How can an antibody grip a surface built largely of strands, where aromatic and aliphatic side chains sit among polar and charged ones? It has to cover the greasy parts while leaving the polar groups either a partner or access to water. The target here is a DUF1579 domain-containing protein from a Chthoniobacterales bacterium, and the binder is an antibody Fv. Nothing has been assayed: all structures and effects on binding are computed.

Target sequence: MKTIPLILAALLFNSEAFAQSPSPAGSATPSPTPACDGAEFRQFDFWLGKWKVTLPQGPQVGTSEITRQAEGCAIREQWTAASGKGGLSINYYDPANRQWHQDWVGGDGTILHLHGGMKEGAMVLSDESKGSSGAPRNRITFTPMPDGKVKQEWSISKDRGQTWETSFLGVYEKQP

Starting Fv: VH: QVQLVQSGAEVKKPGESVKVSCKASGYTFSFYTTHWVRQAPGQGLEWMGWILLFKDLVQYNEKFKGRVTITADKSTSTAYMELSSLRSEDTAVYYCARWLSALDYWGQGTTVTVSS VL: DIQMTQSPSSLSASVGDRVTITCKASQNIGNYLAWYQQKPGKAPKLLISSANTRRSGVPSRFSGSGSGTDFTLTISSLQPEDFATYFCQQSNKGAYTFGQGTKVEIK

Numbering is sequential along each chain, not by an antibody scheme. Binder residues are marked heavy or light, and all others belong to the target. The starting Fv is the current lead until a candidate improves on it.

## Candidate 1

Q: Is the heavy Trp99Thr variant predicted to be a stronger binder?

A: No, it is predicted to be much weaker. In CDR-H3, heavy Trp99 rests against Ser167, whereas the threonine variant cannot be placed reliably on the target. One contact hardly explains so large a loss, so the bulky indole may also support the loop's shape.

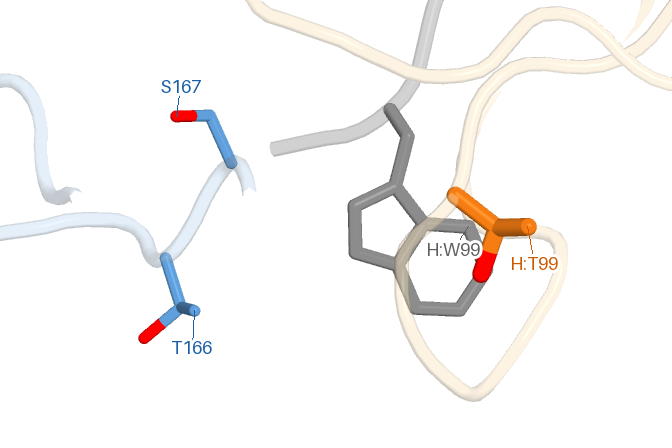
Heavy Trp99Thr near Thr166 and Ser167, with the old side chain gray, the new one orange and target residues blue. Each close-up shows one of several predicted models, with close polar atoms joined by dashes; the text goes by what most predictions agree on, which may be fewer bonds.

## Candidate 2

Q: Is heavy Leu57Pro modelled as beneficial, detrimental or neutral?

A: Severely detrimental. This CDR-H2 leucine lies against a hydrophobic patch of Val61, Trp79 and Phe168. With proline, no dependable binding geometry emerges, plausibly because its ring restricts the backbone and has less reach.

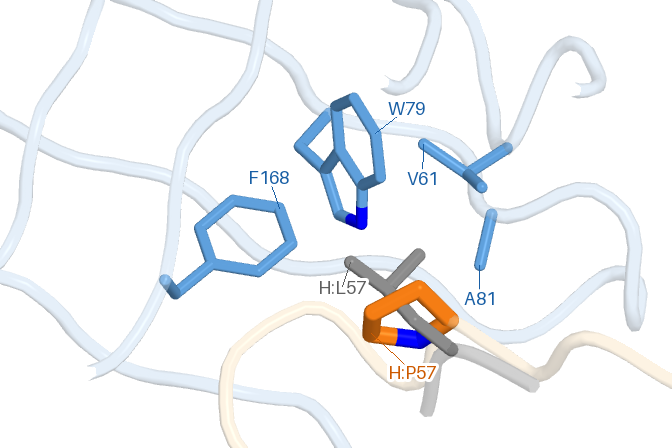
Heavy Leu57Pro beside Val61, Trp79 and Phe168.

## Candidate 3

Q: After heavy Leu53Tyr, does predicted binding go down?

A: Yes, it goes down. The CDR-H2 leucine only grazes Asp108, while tyrosine presses against it. Covering a carboxylate with an aromatic ring may cost more in lost hydration than the contact returns.

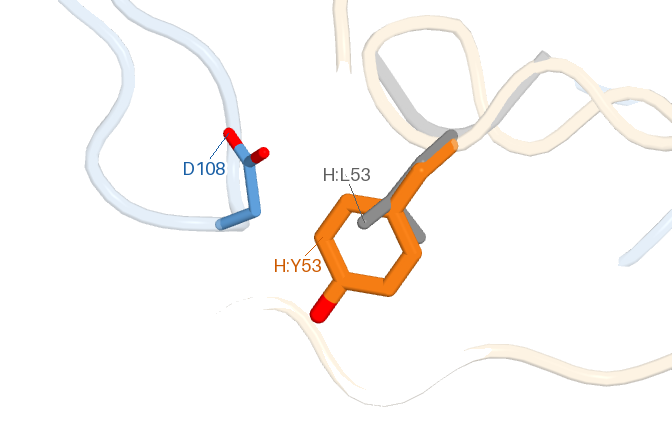
Heavy Leu53Tyr next to Asp108.

## Candidate 4

Q: Do heavy Phe31Gly and heavy Tyr32Trp together bring a gain in computed affinity?

A: No, they reduce it sharply. In CDR-H1, heavy Phe31 contacts Thr110, Leu112, Asn138 and Trp154, with a backbone hydrogen bond to Ser167, while heavy Tyr32 meets Ile156. The variant's placement is uncertain. Removing one ring, enlarging the other, or both could be responsible.

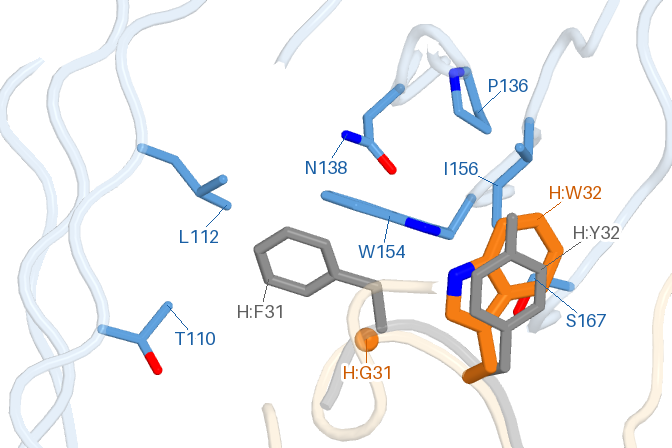
Heavy Phe31Gly and heavy Tyr32Trp, overlaid on the earlier design's pose, near Leu112, Trp154 and Ile156.

## Candidate 5

Q: Is the heavy Leu57Ile variant expected to bind more strongly?

A: Yes, far more strongly, and it becomes the current lead. Isoleucine touches the same Val61, Trp79 and Phe168 as leucine. Elsewhere, heavy Phe31 gains a backbone hydrogen bond to Trp154, and heavy Trp99 eases away from Ser167. Branching closer to the backbone may improve the fit to this patch, though the unchanged partners leave the size of the gain unexplained.

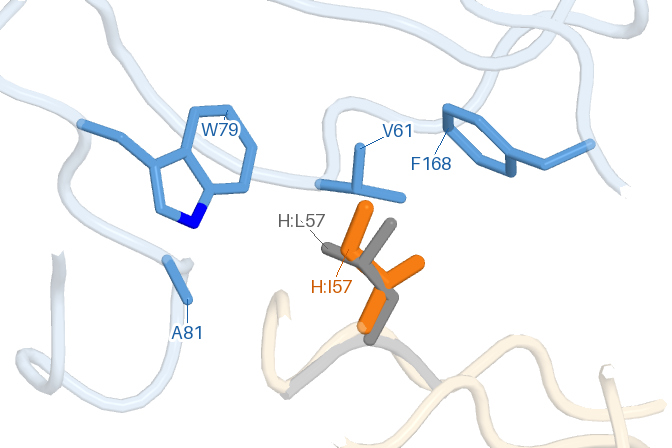
Heavy Leu57Ile beside Val61, Trp79 and Phe168.

## Candidate 6

Q: Which prediction fits heavy Tyr32Asp with heavy Ser101Gln: beneficial, detrimental or neutral?

A: Detrimental. Aspartate trades tyrosine's contact with Ile156 for a salt bridge to Lys158. In CDR-H3, glutamine still touches Glu165 but lacks serine's hydrogen bonds to Glu165 and the Thr166 backbone. The bond from heavy Phe31 to Trp154 also goes. These losses apparently outweigh both the salt bridge and the separation of light Arg55 from the like-charged Lys158.

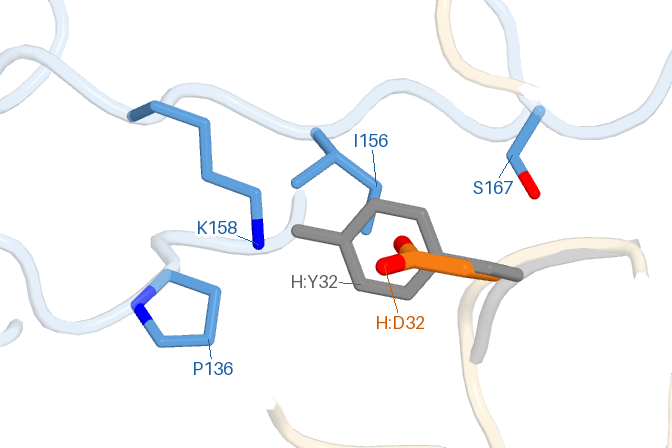
Heavy Tyr32Asp near Ile156 and Lys158.

## Candidate 7

Q: With heavy Leu53Ile and heavy Leu100Phe, does modelled binding fall?

A: Yes, steeply. Heavy position 53 still only brushes Asp108. In CDR-H3, phenylalanine keeps leucine's contacts with Ile156, Lys158 and Glu165 but loses Ser167. Backbone hydrogen bonds from heavy Phe31 to Trp154 and heavy Ser101 to Thr166 disappear. The larger ring may displace the loop, although neither mutation is tested alone.

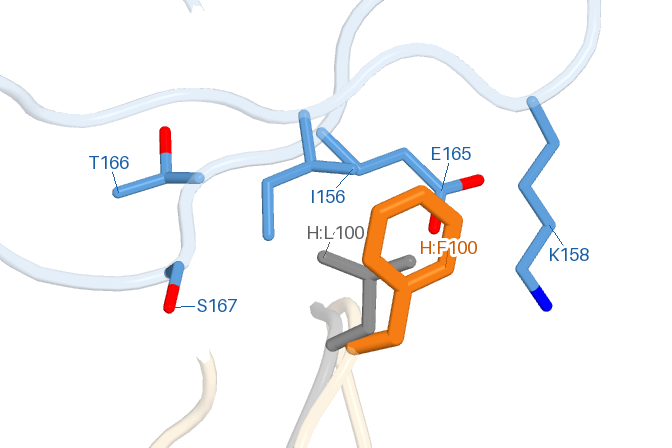
Heavy Leu100Phe among Ile156, Lys158, Glu165 and Ser167.

## Candidate 8

Q: Is heavy Ser101Gly a predicted gain-of-affinity mutation?

A: No, it reduces predicted affinity. Glycine preserves the backbone pairing with Thr166 but gives up serine's packing and hydrogen bond with Glu165. This suggests that the small hydroxyl side chain, a good partner for a carboxylate, matters in its own right.

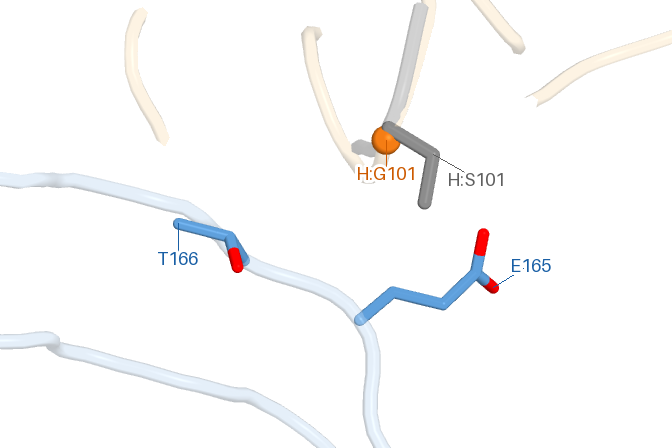
Heavy Ser101Gly beside Glu165 and Thr166.

## Candidate 9

Q: Do heavy Tyr32Phe and heavy Leu52Ile make a stronger predicted binder?

A: No, a much weaker one. Tyrosine contacts Ile156 and the CDR-H2 leucine contacts Phe168, but neither replacement holds a consistent contact. Heavy Phe31 loses its bond to Trp154, and heavy Ser101 loses its Glu165 packing and Thr166 pairing. Two conservative changes together seem enough to unseat several loops.

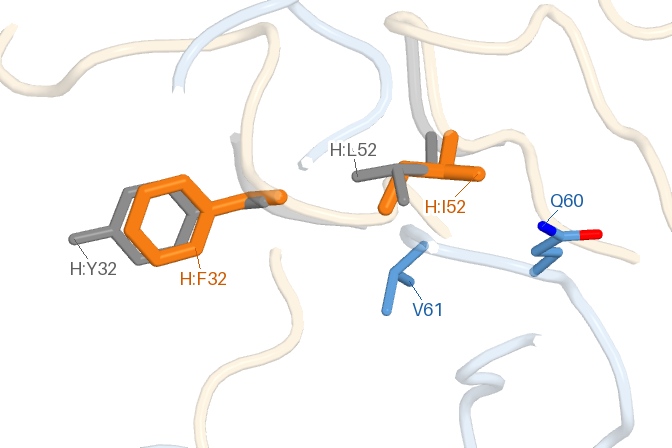
Heavy Tyr32Phe and heavy Leu52Ile, with the old binder overlaid on the new pose and Gln60 and Val61 drawn.

## Candidate 10

Q: Is heavy Val58Tyr with heavy Trp99Asp computed to be beneficial, detrimental or neutral?

A: Detrimental. Heavy position 58, in CDR-H2, only skims Val61 either way, while aspartate loses tryptophan's faint contact with Thr166 and Ser167. Heavy Thr33 gains a hydrogen bond to the Ser167 backbone and heavy Gln59 reaches Pro59, but heavy Trp50 leaves Phe168 and heavy Phe31 loses its Trp154 bond. The two mutations' effects cannot be separated.

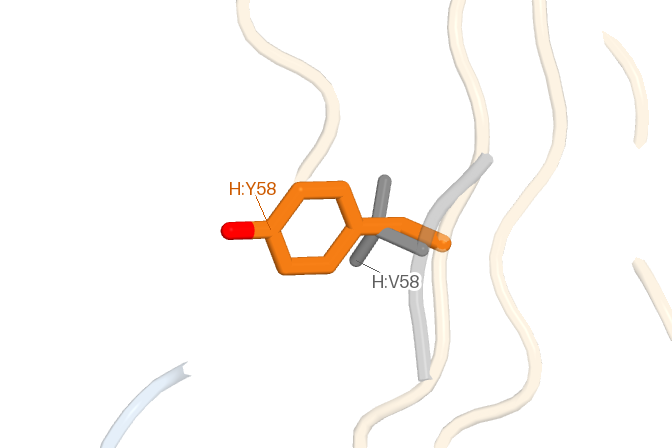
Heavy Val58Tyr, with no target residue close enough to draw.

## Candidate 11

Q: Does heavy Ser101Pro lower expected binding?

A: Yes, it does. Proline stays against Glu165, but the hydrogen bonds to Glu165 and Thr166 vanish. It has neither a hydroxyl nor a backbone NH to donate, which probably explains the decline.

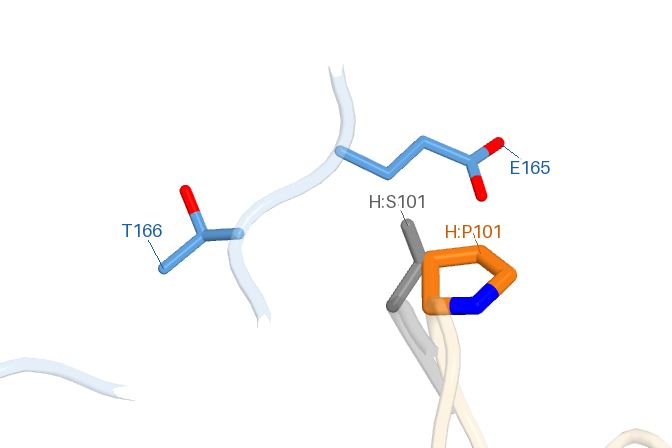
Heavy Ser101Pro beside Glu165 and Thr166.

## Candidate 12

Q: Does light Tyr96Gln bring a gain in modelled affinity?

A: No, it is about unchanged, and the mutation is not kept. Neither residue at this CDR-L3 position makes lasting contact with the target, so there seems little to gain or lose.

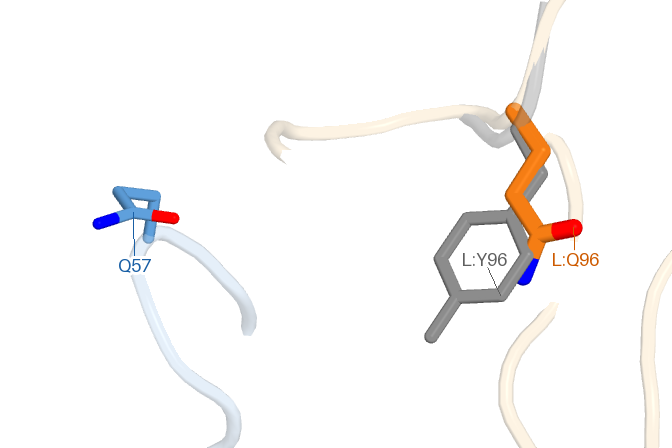
Light Tyr96Gln with Gln57 of the target.

## Candidate 13

Q: Is the heavy Phe31Tyr variant computed to bind more tightly?

A: No, more weakly. Tyrosine retains Leu112, Asn138 and the backbone bond to Ser167, but loses Thr110 and both the packing and hydrogen bond with Trp154. The added hydroxyl may make the side chain too long or too polar to settle here.

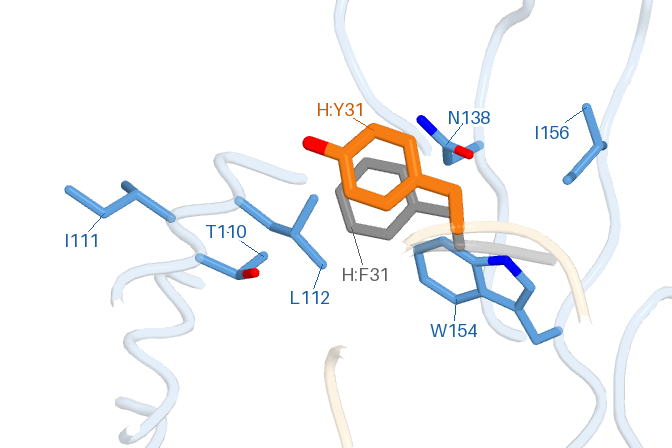
Heavy Phe31Tyr among Thr110, Leu112, Asn138 and Trp154.

## Candidate 14

Q: Is heavy Phe31Leu with heavy Asp56Gly predicted to be beneficial, detrimental or neutral?

A: Beneficial, and both mutations join the current lead. Of phenylalanine's packing partners, leucine keeps only Leu112. In CDR-H2, aspartate hydrogen-bonds to Ser83 and touches Lys85, whereas glycine bonds to Ser83 through its backbone. Heavy Ser30 gains a hydrogen bond to Thr110, heavy Leu53 settles against Asp108, and heavy Lys55 reaches Phe168. Smaller residues may let their neighbours approach more closely, but neither mutation can be credited alone.

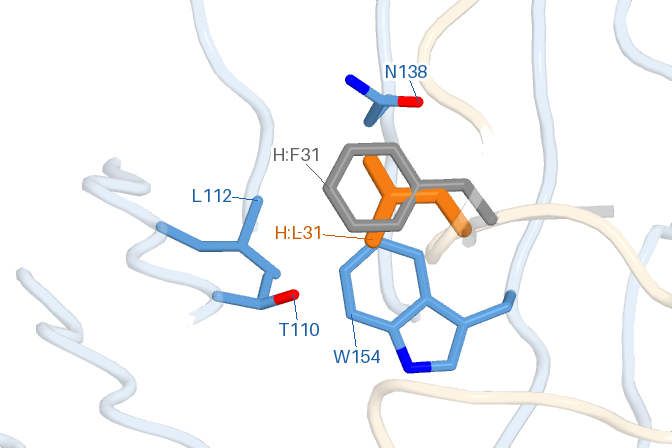
Heavy Phe31Leu among Thr110, Leu112, Asn138 and Trp154.

## Candidate 15

Q: After light Lys93Tyr, does predicted binding go down?

A: No, it goes up, and this candidate becomes the current lead. The CDR-L3 lysine touches only Gln57. Tyrosine lies against Pro56, Thr166, Phe168 and Leu169, pairs backbones with Gln57 and hydrogen-bonds to the Thr166 backbone. A ring tipped with a hydroxyl appears well suited to this mix of nonpolar surface and available backbone. Heavy Leu31 also gains packing and a backbone bond with Trp154, and heavy Thr33 a backbone bond to Ser167.

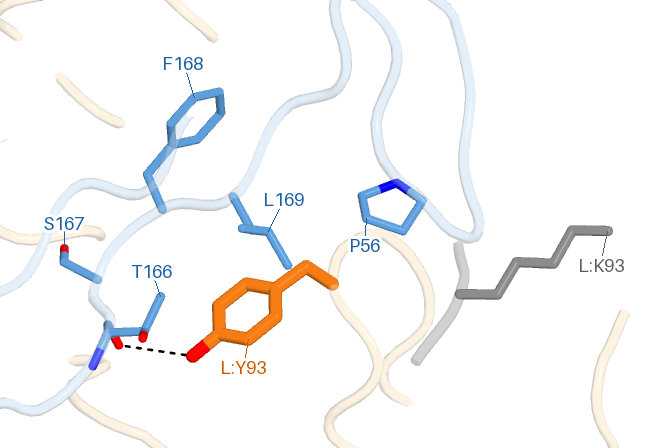
Light Lys93Tyr near Pro56, Thr166, Phe168 and Leu169, with the old binder overlaid on the new pose.

## Candidate 16

Q: Is heavy Leu31Thr a predicted gain-of-affinity mutation?

A: No, it reduces predicted affinity. Leucine contacts Leu112 and Trp154, with backbone bonds to Trp154 and Ser167, while threonine makes only glancing contacts. Heavy Thr33 loses its backbone bond to Ser167, light Asn92 its packing with Gln57, and light Tyr93 its packing with Thr166. Threonine is probably too short and polar for this patch.

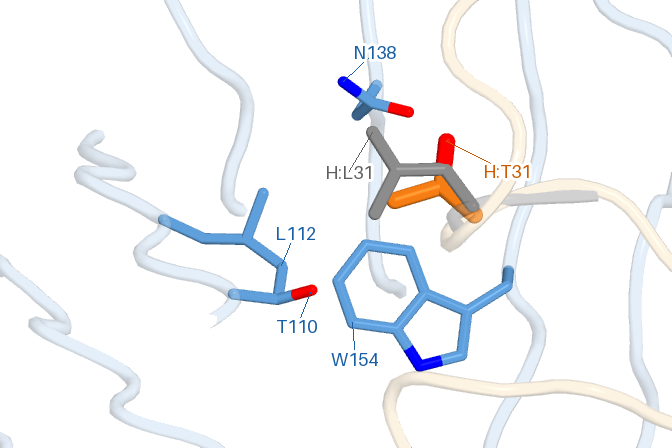
Heavy Leu31Thr among Thr110, Leu112, Asn138 and Trp154.

## What the target wants

Candidate 15 is the best design overall, combining heavy Phe31Leu, heavy Asp56Gly, heavy Leu57Ile and light Lys93Tyr. It is predicted to bind far better than the starting Fv, with a confidently modelled interface.

Final Fv: VH: QVQLVQSGAEVKKPGESVKVSCKASGYTFSLYTTHWVRQAPGQGLEWMGWILLFKGIVQYNEKFKGRVTITADKSTSTAYMELSSLRSEDTAVYYCARWLSALDYWGQGTTVTVSS VL: DIQMTQSPSSLSASVGDRVTITCKASQNIGNYLAWYQQKPGKAPKLLISSANTRRSGVPSRFSGSGSGTDFTLTISSLQPEDFATYFCQQSNYGAYTFGQGTKVEIK

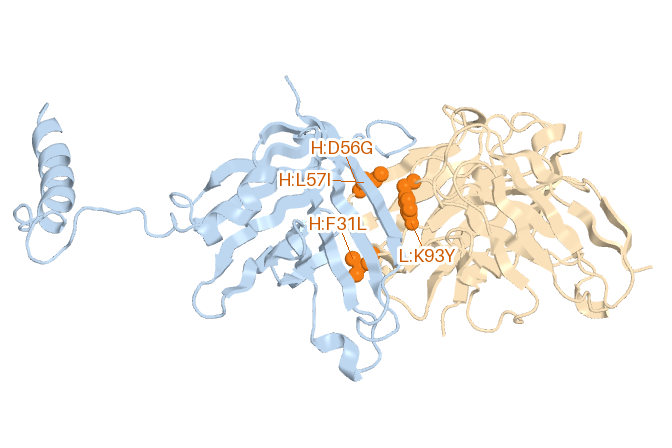
The whole final complex, with the target pale blue, the binder pale orange and side chains that differ from the start as orange spheres.

The predictions favor closely fitted hydrophobic side chains: isoleucine at heavy 57 against Val61, Trp79 and Phe168, and leucine at heavy 31, accompanied by heavy Gly56, against Leu112 and Trp154. Tyrosine at light 93 extends the coverage around Phe168. Heavy Trp50 and heavy Phe54 also cover hydrophobic surface, though neither is varied.

Along the strand from Glu165 to Ser167, the predictions favor hydrogen bonds, notably from serine at heavy 101, and retaining heavy Trp99. They also support keeping heavy Tyr32, heavy Leu52 and heavy Leu100, although that evidence comes only from paired mutations.

They disfavor proline at heavy 57 or 101, tyrosine or threonine at heavy 31, and tyrosine at heavy 53. Even a new salt bridge or a conservative swap tends to fare poorly when the backbone hydrogen bonds to Trp154 and Thr166 are lost along with it.